An antibody Fv against a Linum tenue ADP-ribosyl cyclase

The target is an ADP-ribosyl cyclase/cyclic ADP-ribose hydrolase from Linum tenue, or possibly one domain of it: MLSIVVLSGGYASSEYCLDELVKIMNCRKENGHRVFPVYYKVSPDDDVADPASSGVYKADLDRHKRRHSYDRVATWIHALRSISHISGWVVTDHT

Its site is largely helical, with an acidic stretch that extends into loops. The starting binder is an antibody Fv: VH: EVQLLESGGGLVQPGGSLRLSCAASGFTISGPYMTWVRQAPGKGLEWVSSIIGSRGTTYYADSVKGRFTISRDNSKNTLYLQMNSLRAEDTAVYYCAKLTPDDSYGKPFFLWGRGTLVTVSS VL: DIQMTQSPSSLSASVGDRVTITCRASQSIVDELNWYQQKPGKAPKLLIYAANKLESGVPSRFSGSGSGTDFTLTISSLQPEDFATYYCQQYFSSRLTFGQGTKLEIK

Folding the sequences together gives this model.
Amino acid sequence: MLSIVVLSGGYASSEYCLDELVKIMNCRKENGHRVFPVYYKVSPDDDVADPASSGVYKADLDRHKRRHSYDRVATWIHALRSISHISGWVVTDHT
Amino acid sequence: EVQLLESGGGLVQPGGSLRLSCAASGFTISGPYMTWVRQAPGKGLEWVSSIIGSRGTTYYADSVKGRFTISRDNSKNTLYLQMNSLRAEDTAVYYCAKLTPDDSYGKPFFLWGRGTLVTVSS
Amino acid sequence: DIQMTQSPSSLSASVGDRVTITCRASQSIVDELNWYQQKPGKAPKLLIYAANKLESGVPSRFSGSGSGTDFTLTISSLQPEDFATYYCQQYFSSRLTFGQGTKLEIK
Repeated sequence: MLSIVVLSGGYASSEYCLDELVKIMNCRKENGHRVFPVYYKVSPDDDVADPASSGVYKADLDRHKRRHSYDRVATWIHALRSISHISGWVVTDHT
Repeated sequence: EVQLLESGGGLVQPGGSLRLSCAASGFTISGPYMTWVRQAPGKGLEWVSSIIGSRGTTYYADSVKGRFTISRDNSKNTLYLQMNSLRAEDTAVYYCAKLTPDDSYGKPFFLWGRGTLVTVSS
Repeated sequence: DIQMTQSPSSLSASVGDRVTITCRASQSIVDELNWYQQKPGKAPKLLIYAANKLESGVPSRFSGSGSGTDFTLTISSLQPEDFATYYCQQYFSSRLTFGQGTKLEIK
């Protein structure tokens, strides 16, 4: 079973997308579920790996911290960091 | 085969400067979360500074911010810590370390250097 | 910053004892926690990563548990080489923090 996850600049604005990412990453951790990330105009090591501190997801996560429990937001941050460590296809403007 | 090796420690007077180097072998430092940790004699471990990602985003403990600068030279696969305005409380063994997981290599790995002693004394 | 509080700060135990050390984070870190062993004059050695994953080459008498804010390191049957100082460390934040340490001494 394989999940293809497209991480765009707007990905972290959606609680639904973040909740689905958590489910996908838990399946990977527990069952060896295969995950193929596509980093669409985002940097895995600059934007996705440290999403609460800097980069394209920071503003969305800051907004979520005001609207959701800290535990829920922490779980989303963990899922983003986890997928950032998986090699995938990096799509840039400079193709 | 995979290792971190610190150098540049020594005795320095208060107000002085010192640059620590950390040579990495067996992996590339340009993407991972790289870190300096220190331990004063008889004390616990204290995070000092980290550098992350291709952009080289830097973070500092409040106790060193404005005085220390972390950097790296990717062509030499080497991490640096420039320490200015040194104080007696900066006396410690300084470790270069990788303390966060990286699944890109199939398995997370973590690494500590052997440490280099910095003594700040008049 | 995320504060990491270890208990106890020191502990006396005998060979063969079961030892438990706890670590509490000031906010949720999910499972992003390492446990280290440090002997005098040596660099720390990783025992447990991701709260409960045993590092390669570490004896199976070591185990970790917990998630969120409360974490435990357990040594099921203490051996002479286990007398050391133990640290927890979170990596959830870009600003890493360590517990203050637990010194484990022979009784």

Numbering runs sequentially along each chain, without an antibody scheme. Heavy- and light-chain residues carry the prefixes H: and L:, and target residues carry none. At the outset, CDR-H2 faces Asp45, Asp46, Asp47 and Asp50, CDR-H3 reaches His85, and the light chain lies along the helix bearing Tyr70, Ala74, His78 and Arg81. All structures and effects on binding described here are computed predictions, and none has been measured. Each round alters the best design so far, called the parent sequence.

1. For H:G56F/L:F92Y, the model expects binding to fall sharply. In the parent sequence, H:Gly56 grazes Asp46, while L:Phe92 rests against Ala74 and Ile77 and hydrogen-bonds through its backbone to Arg81. The variant cannot be placed reliably. A ring may crowd CDR-H2, or the added hydroxyl may suit the nonpolar patch poorly, but the effects cannot be separated.

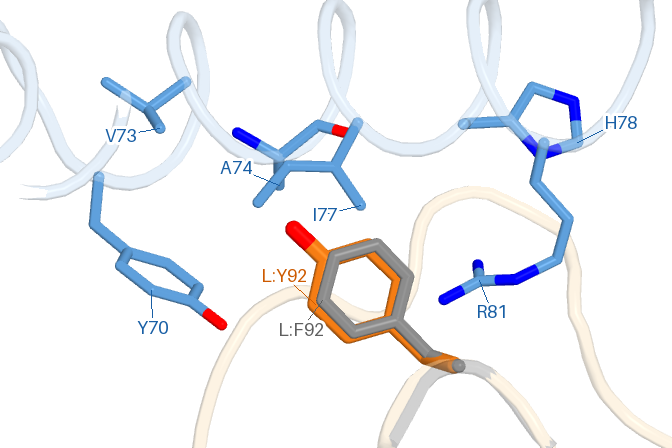
L:F92Y is laid onto the earlier pose near Ala74, Ile77 and Arg81, with the old side chain gray, the new one orange and target residues blue. In every panel, a dashed line is a polar contact in that particular model; the description keeps to bonds found in a majority of the models.

2. Relative to the parent sequence, H:P108G makes the Fv a better predicted binder, and the swap is kept. Neither residue at this CDR-H3 position has a lasting target contact, although H:Ile52 now settles against Asp50. Removing the proline ring frees the backbone, which may let neighbouring loops adjust.

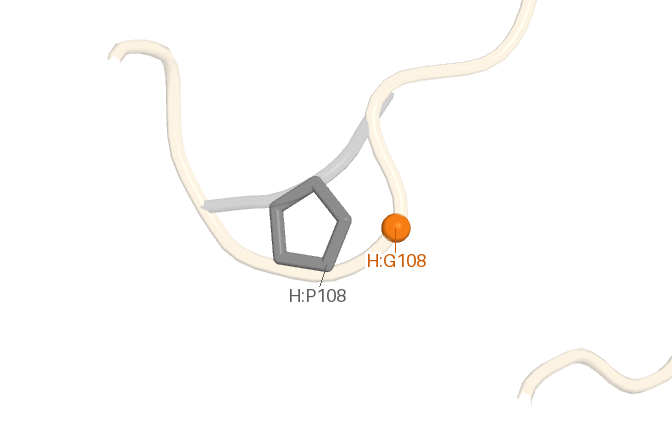
H:P108G is shown with no target residue close enough to draw.

3. When H:I52R/H:S104N is introduced, modelled binding improves, and both swaps are carried forward. H:Arg52 lies against Asp50, as the isoleucine did. Where H:Ser104 only brushed His85, H:Asn104 presses against it, forms a backbone-to-backbone hydrogen bond with it and adds a backbone hydrogen bond to Ser87. Either this closer fit or the positive charge beside the acidic stretch could account for the gain.

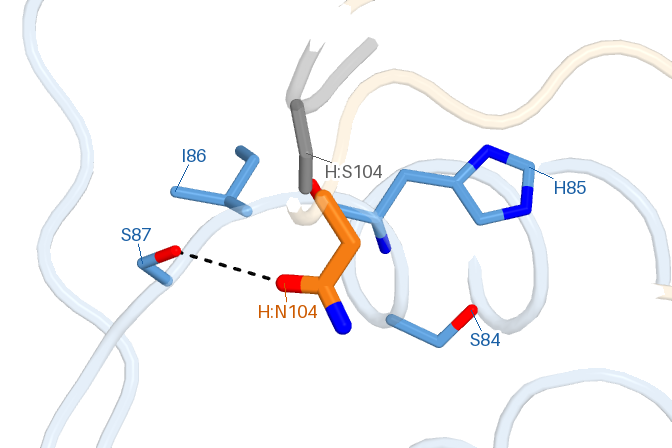
H:S104N is shown beside Ser84, His85, Ile86 and Ser87.

4. The variant H:G53F/H:R55G is predicted to bind far more loosely and is dropped. H:Arg55 had leaned on Asp46 and formed a salt bridge with Asp47, whereas glycine merely skims Asp45. H:Phe53 finds no stable partner. The pose shifts, H:Arg52 trades Asp50 for a salt bridge with Asp45, and H:Tyr59 loses its hydrogen bond to Asp50. The new ion pair apparently cannot make up for the disturbance.

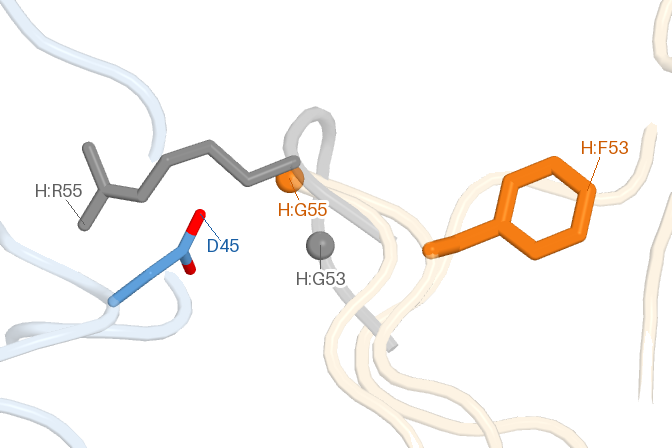
H:G53F/H:R55G is shown near Asp45, with the old binder laid onto the new pose.

5. Once H:Y59Q/L:E32W is made, the Fv is expected to grip far more weakly, so the parent sequence stands. H:Tyr59 had hydrogen-bonded to Asp50 and rested on Ser53, while L:Glu32 had a hydrogen bond to His78 and a salt bridge to Arg81. No dependable pose emerges. Glutamine lacks the reach of tyrosine and tryptophan the charge of glutamate, so either could be responsible.

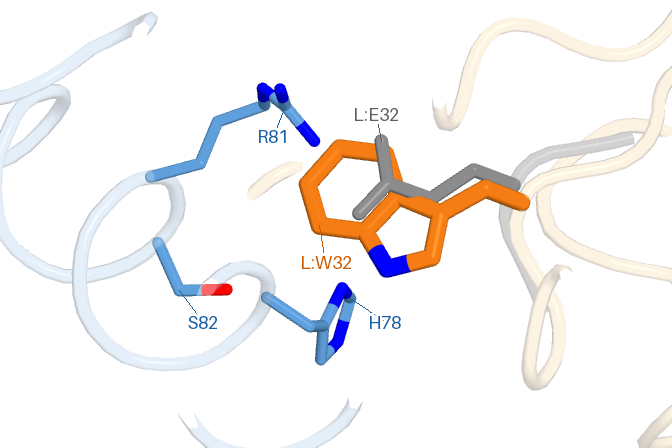
L:E32W is laid onto the earlier pose beside His78, Arg81 and Ser82.

6. For H:F109Y, the model expects binding to hold, and the swap is not adopted. Neither ring at this CDR-H3 position engages the target steadily, so the extra hydroxyl presumably has little to gain or disturb.

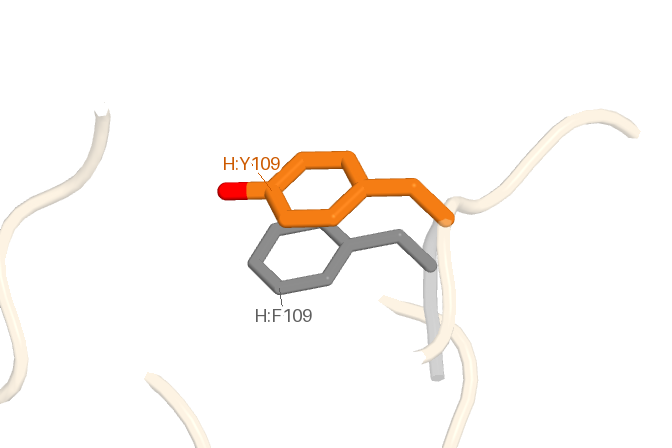
H:F109Y is shown with no target residue within drawing range.

7. Compared with the parent sequence, H:P32K/L:L33F gives a better predicted binder, and both swaps are retained. These positions, in CDR-H1 and CDR-L1, have no persistent target contact before or after. The contacts do not explain the gain, though an effect on loop shape is possible.

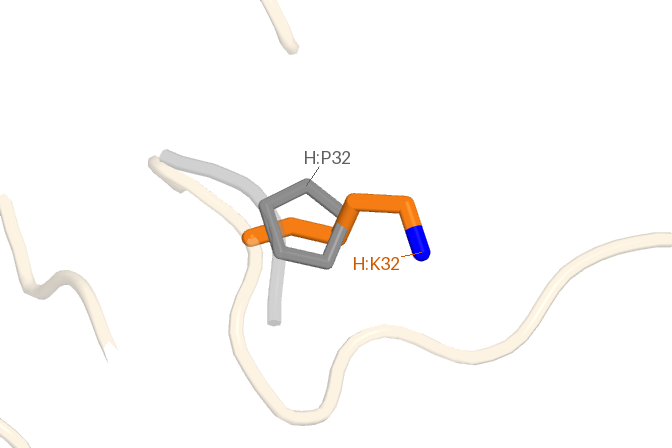
H:P32K is shown with no target residue near enough to include.

8. When H:G56Y/H:D102H is introduced, computed binding weakens greatly, and the pair is discarded. The faint contacts of H:Gly56 with Asp46 and H:Asp102 with His85 disappear, and the H:Ser54 side chain moves its hydrogen bond from Asp45 to Asp46. As in round 1, an aromatic residue replacing H:Gly56 accompanies a large loss. The loop may need glycine's flexibility, but neither round isolates that swap.

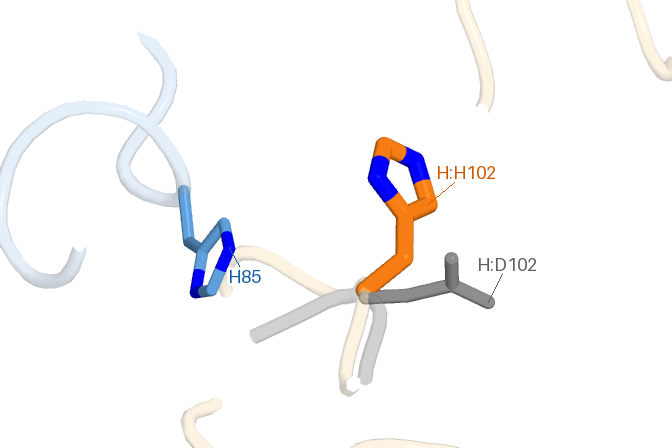
H:D102H is shown with His85.

9. The variant L:Q27N/L:D31H is predicted to bind on a par with the parent sequence, which stays in place. The shorter L:Asn27 still touches Tyr70 but loses the glutamine's hydrogen bond. L:His31 exchanges the aspartate's salt bridge with Lys29 for packing and a hydrogen bond with His78. These changes in CDR-L1 may cancel, or each may matter little.

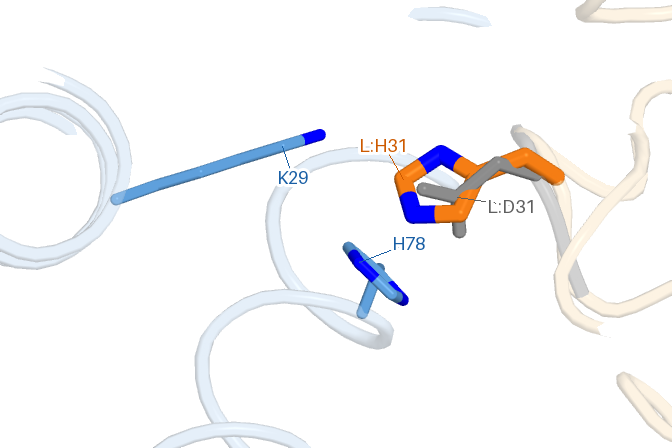
L:D31H is shown with Lys29 and His78.

10. Once H:N104Y/L:Q27L is made, the Fv is expected to grip about as tightly as before, and neither swap is kept. In the current parent sequence, H:Asn104 sits against Met25 and Ser82 and hydrogen-bonds to Arg28, whereas tyrosine only brushes His85. L:Leu27 stays against Tyr70 without a hydrogen bond, and the backbone of L:Ser28 gains one to that residue. Neither amide side chain appears indispensable.

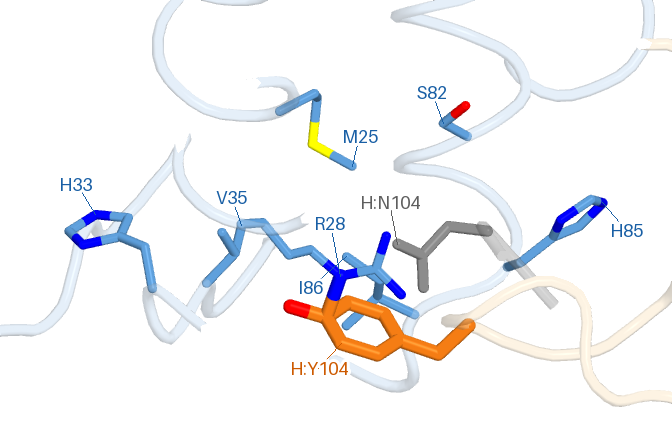
H:N104Y is shown among Met25, Arg28, Ser82 and His85.

11. For H:S54K/L:V30N, the model expects binding to fall steeply, and the pair is set aside. H:Lys54 keeps the backbone hydrogen bond to Asp46 but loses the serine's bond to Asp45 and forms no salt bridge. L:Val30 had nestled against Ala74 and His78; asparagine still meets His78 but hydrogen-bonds to the Ala74 backbone. Losing either a well-placed hydroxyl or a snug nonpolar contact could outweigh that new bond.

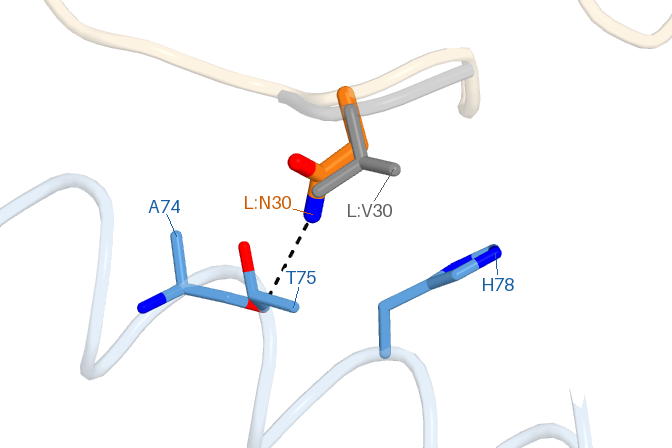
L:V30N is shown beside Ala74, Thr75 and His78.

12. Relative to the parent sequence, H:R52K/H:G53S makes a much poorer predicted binder and is not retained. H:Arg52 had covered Ala49 and Asp50, despite the like charge of nearby Arg81. Lysine gains a salt bridge with Asp50 but leaves Ala49, while H:Ser53, like the glycine, only grazes Asp45 and Asp46. Nearby, H:Ser54 switches its side-chain bond from Asp45 to Asp46, and H:Tyr59 lifts off Ser53. The seating of the whole loop may matter more than added charge pairing.

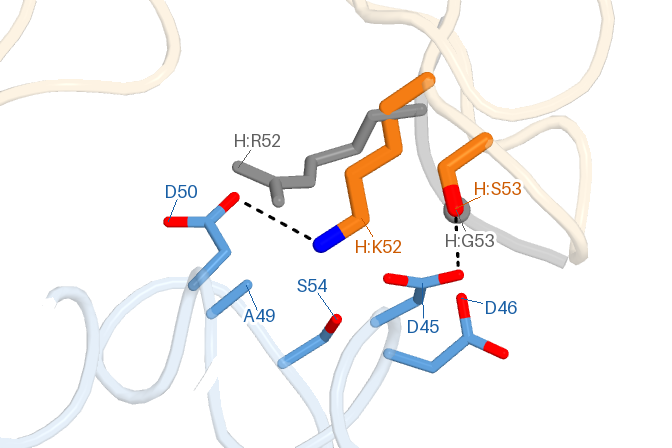
H:R52K/H:G53S is shown with Asp45, Asp46, Ala49 and Asp50.

13. When H:R52D/L:V30L is introduced, modelled binding is severely weakened, and the parent sequence remains. The variant has no trustworthy pose. Aspartate would bring negative charge toward Asp50, where the arginine lay, and leucine may be too long for the valine's place against Ala74 and His78. Repulsion and crowding are both plausible causes.

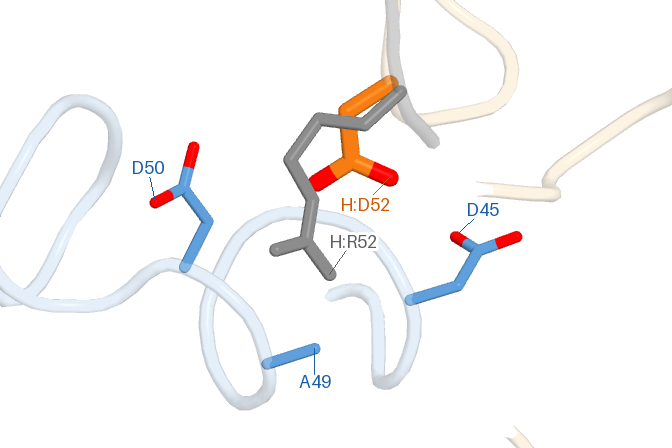
H:R52D is laid onto the earlier pose near Asp45, Ala49 and Asp50.

14. The variant H:D103Y/L:Q27E is predicted to bind about as well as the parent sequence and is not taken forward. H:Tyr103 lies against His85, which the aspartate scarcely reached, while L:Glu27 gives up the glutamine's hold on Tyr70. A gain at one end of the helix may offset a loss at the other.

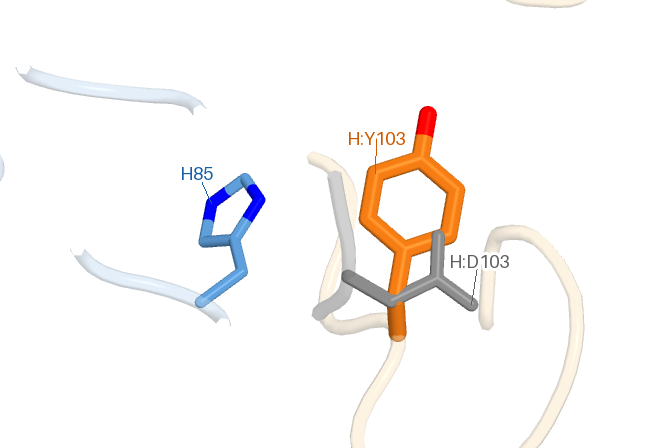
H:D103Y is shown beside His85.

15. Once H:R52Y/L:V30Q is made, the Fv is expected to grip far more loosely, and the swaps are dropped. The model cannot settle on a pose. Tyrosine puts a rigid, neutral ring where flexible arginine met Ala49 and Asp50, and glutamine puts a longer, polar chain where valine met Ala74 and His78. Either may spoil the fit.

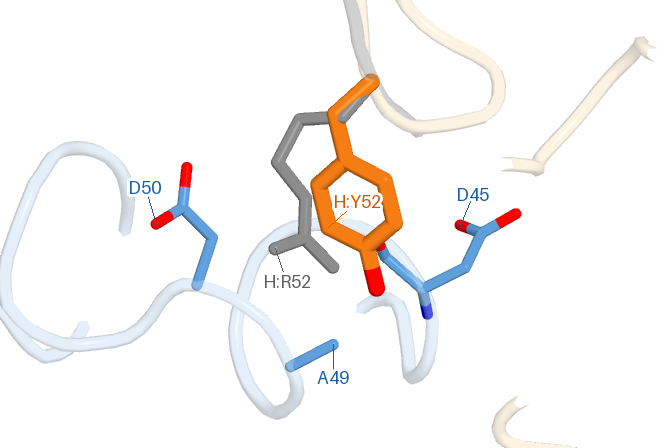
H:R52Y is laid onto the earlier pose beside Asp45, Ala49 and Asp50.

The best design is the one from round 7, which carries H:P32K/H:I52R/H:S104N/H:P108G/L:L33F. It has a confidently modelled interface and is predicted to bind far better than the starting Fv: VH: EVQLLESGGGLVQPGGSLRLSCAASGFTISGKYMTWVRQAPGKGLEWVSSIRGSRGTTYYADSVKGRFTISRDNSKNTLYLQMNSLRAEDTAVYYCAKLTPDDNYGKGFFLWGRGTLVTVSS VL: DIQMTQSPSSLSASVGDRVTITCRASQSIVDEFNWYQQKPGKAPKLLIYAANKLESGVPSRFSGSGSGTDFTLTISSLQPEDFATYYCQQYFSSRLTFGQGTKLEIK

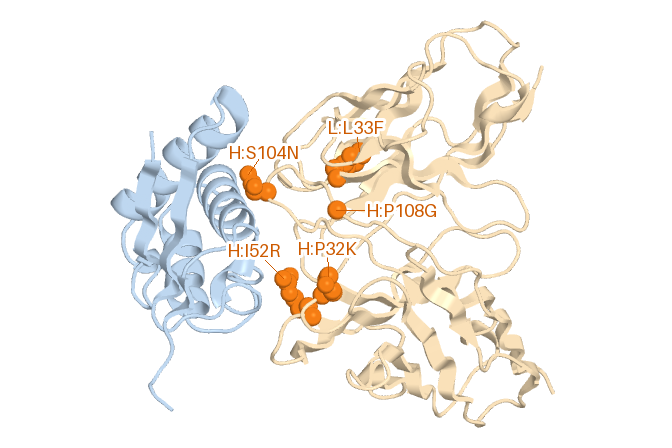
The final complex is shown with the target pale blue, the binder pale orange and the side chains that differ from the start as orange spheres.

Along the target's acidic stretch, the predictions favor arginines and hydroxyl groups in CDR-H2: H:Arg52 against Ala49 and Asp50, H:Ser54 bonded to Asp45, H:Arg55 paired with Asp47, and H:Tyr59 bonded to Asp50. Along the helix, they favor compact, nonpolar L:Val30 and aromatic L:Phe92 around Ala74, with acidic L:Glu32 meeting His78 and Arg81. L:Ser94 also bonds to Asp50 and Ser53, though it is never varied. Away from direct contact, they favor H:Gly108 and the combination of H:Lys32 with L:Phe33.

Positions L:27, L:31, H:103, H:104 and H:109 appear to allow some variety. The predictions argue against enlarging H:Gly53 or H:Gly56, replacing L:Val30 with a longer or polar residue, and stripping the charges that face the aspartates and Arg81, although each warning rests on paired swaps. They also give no reason to pursue a new salt bridge at the cost of the existing fit of CDR-H2.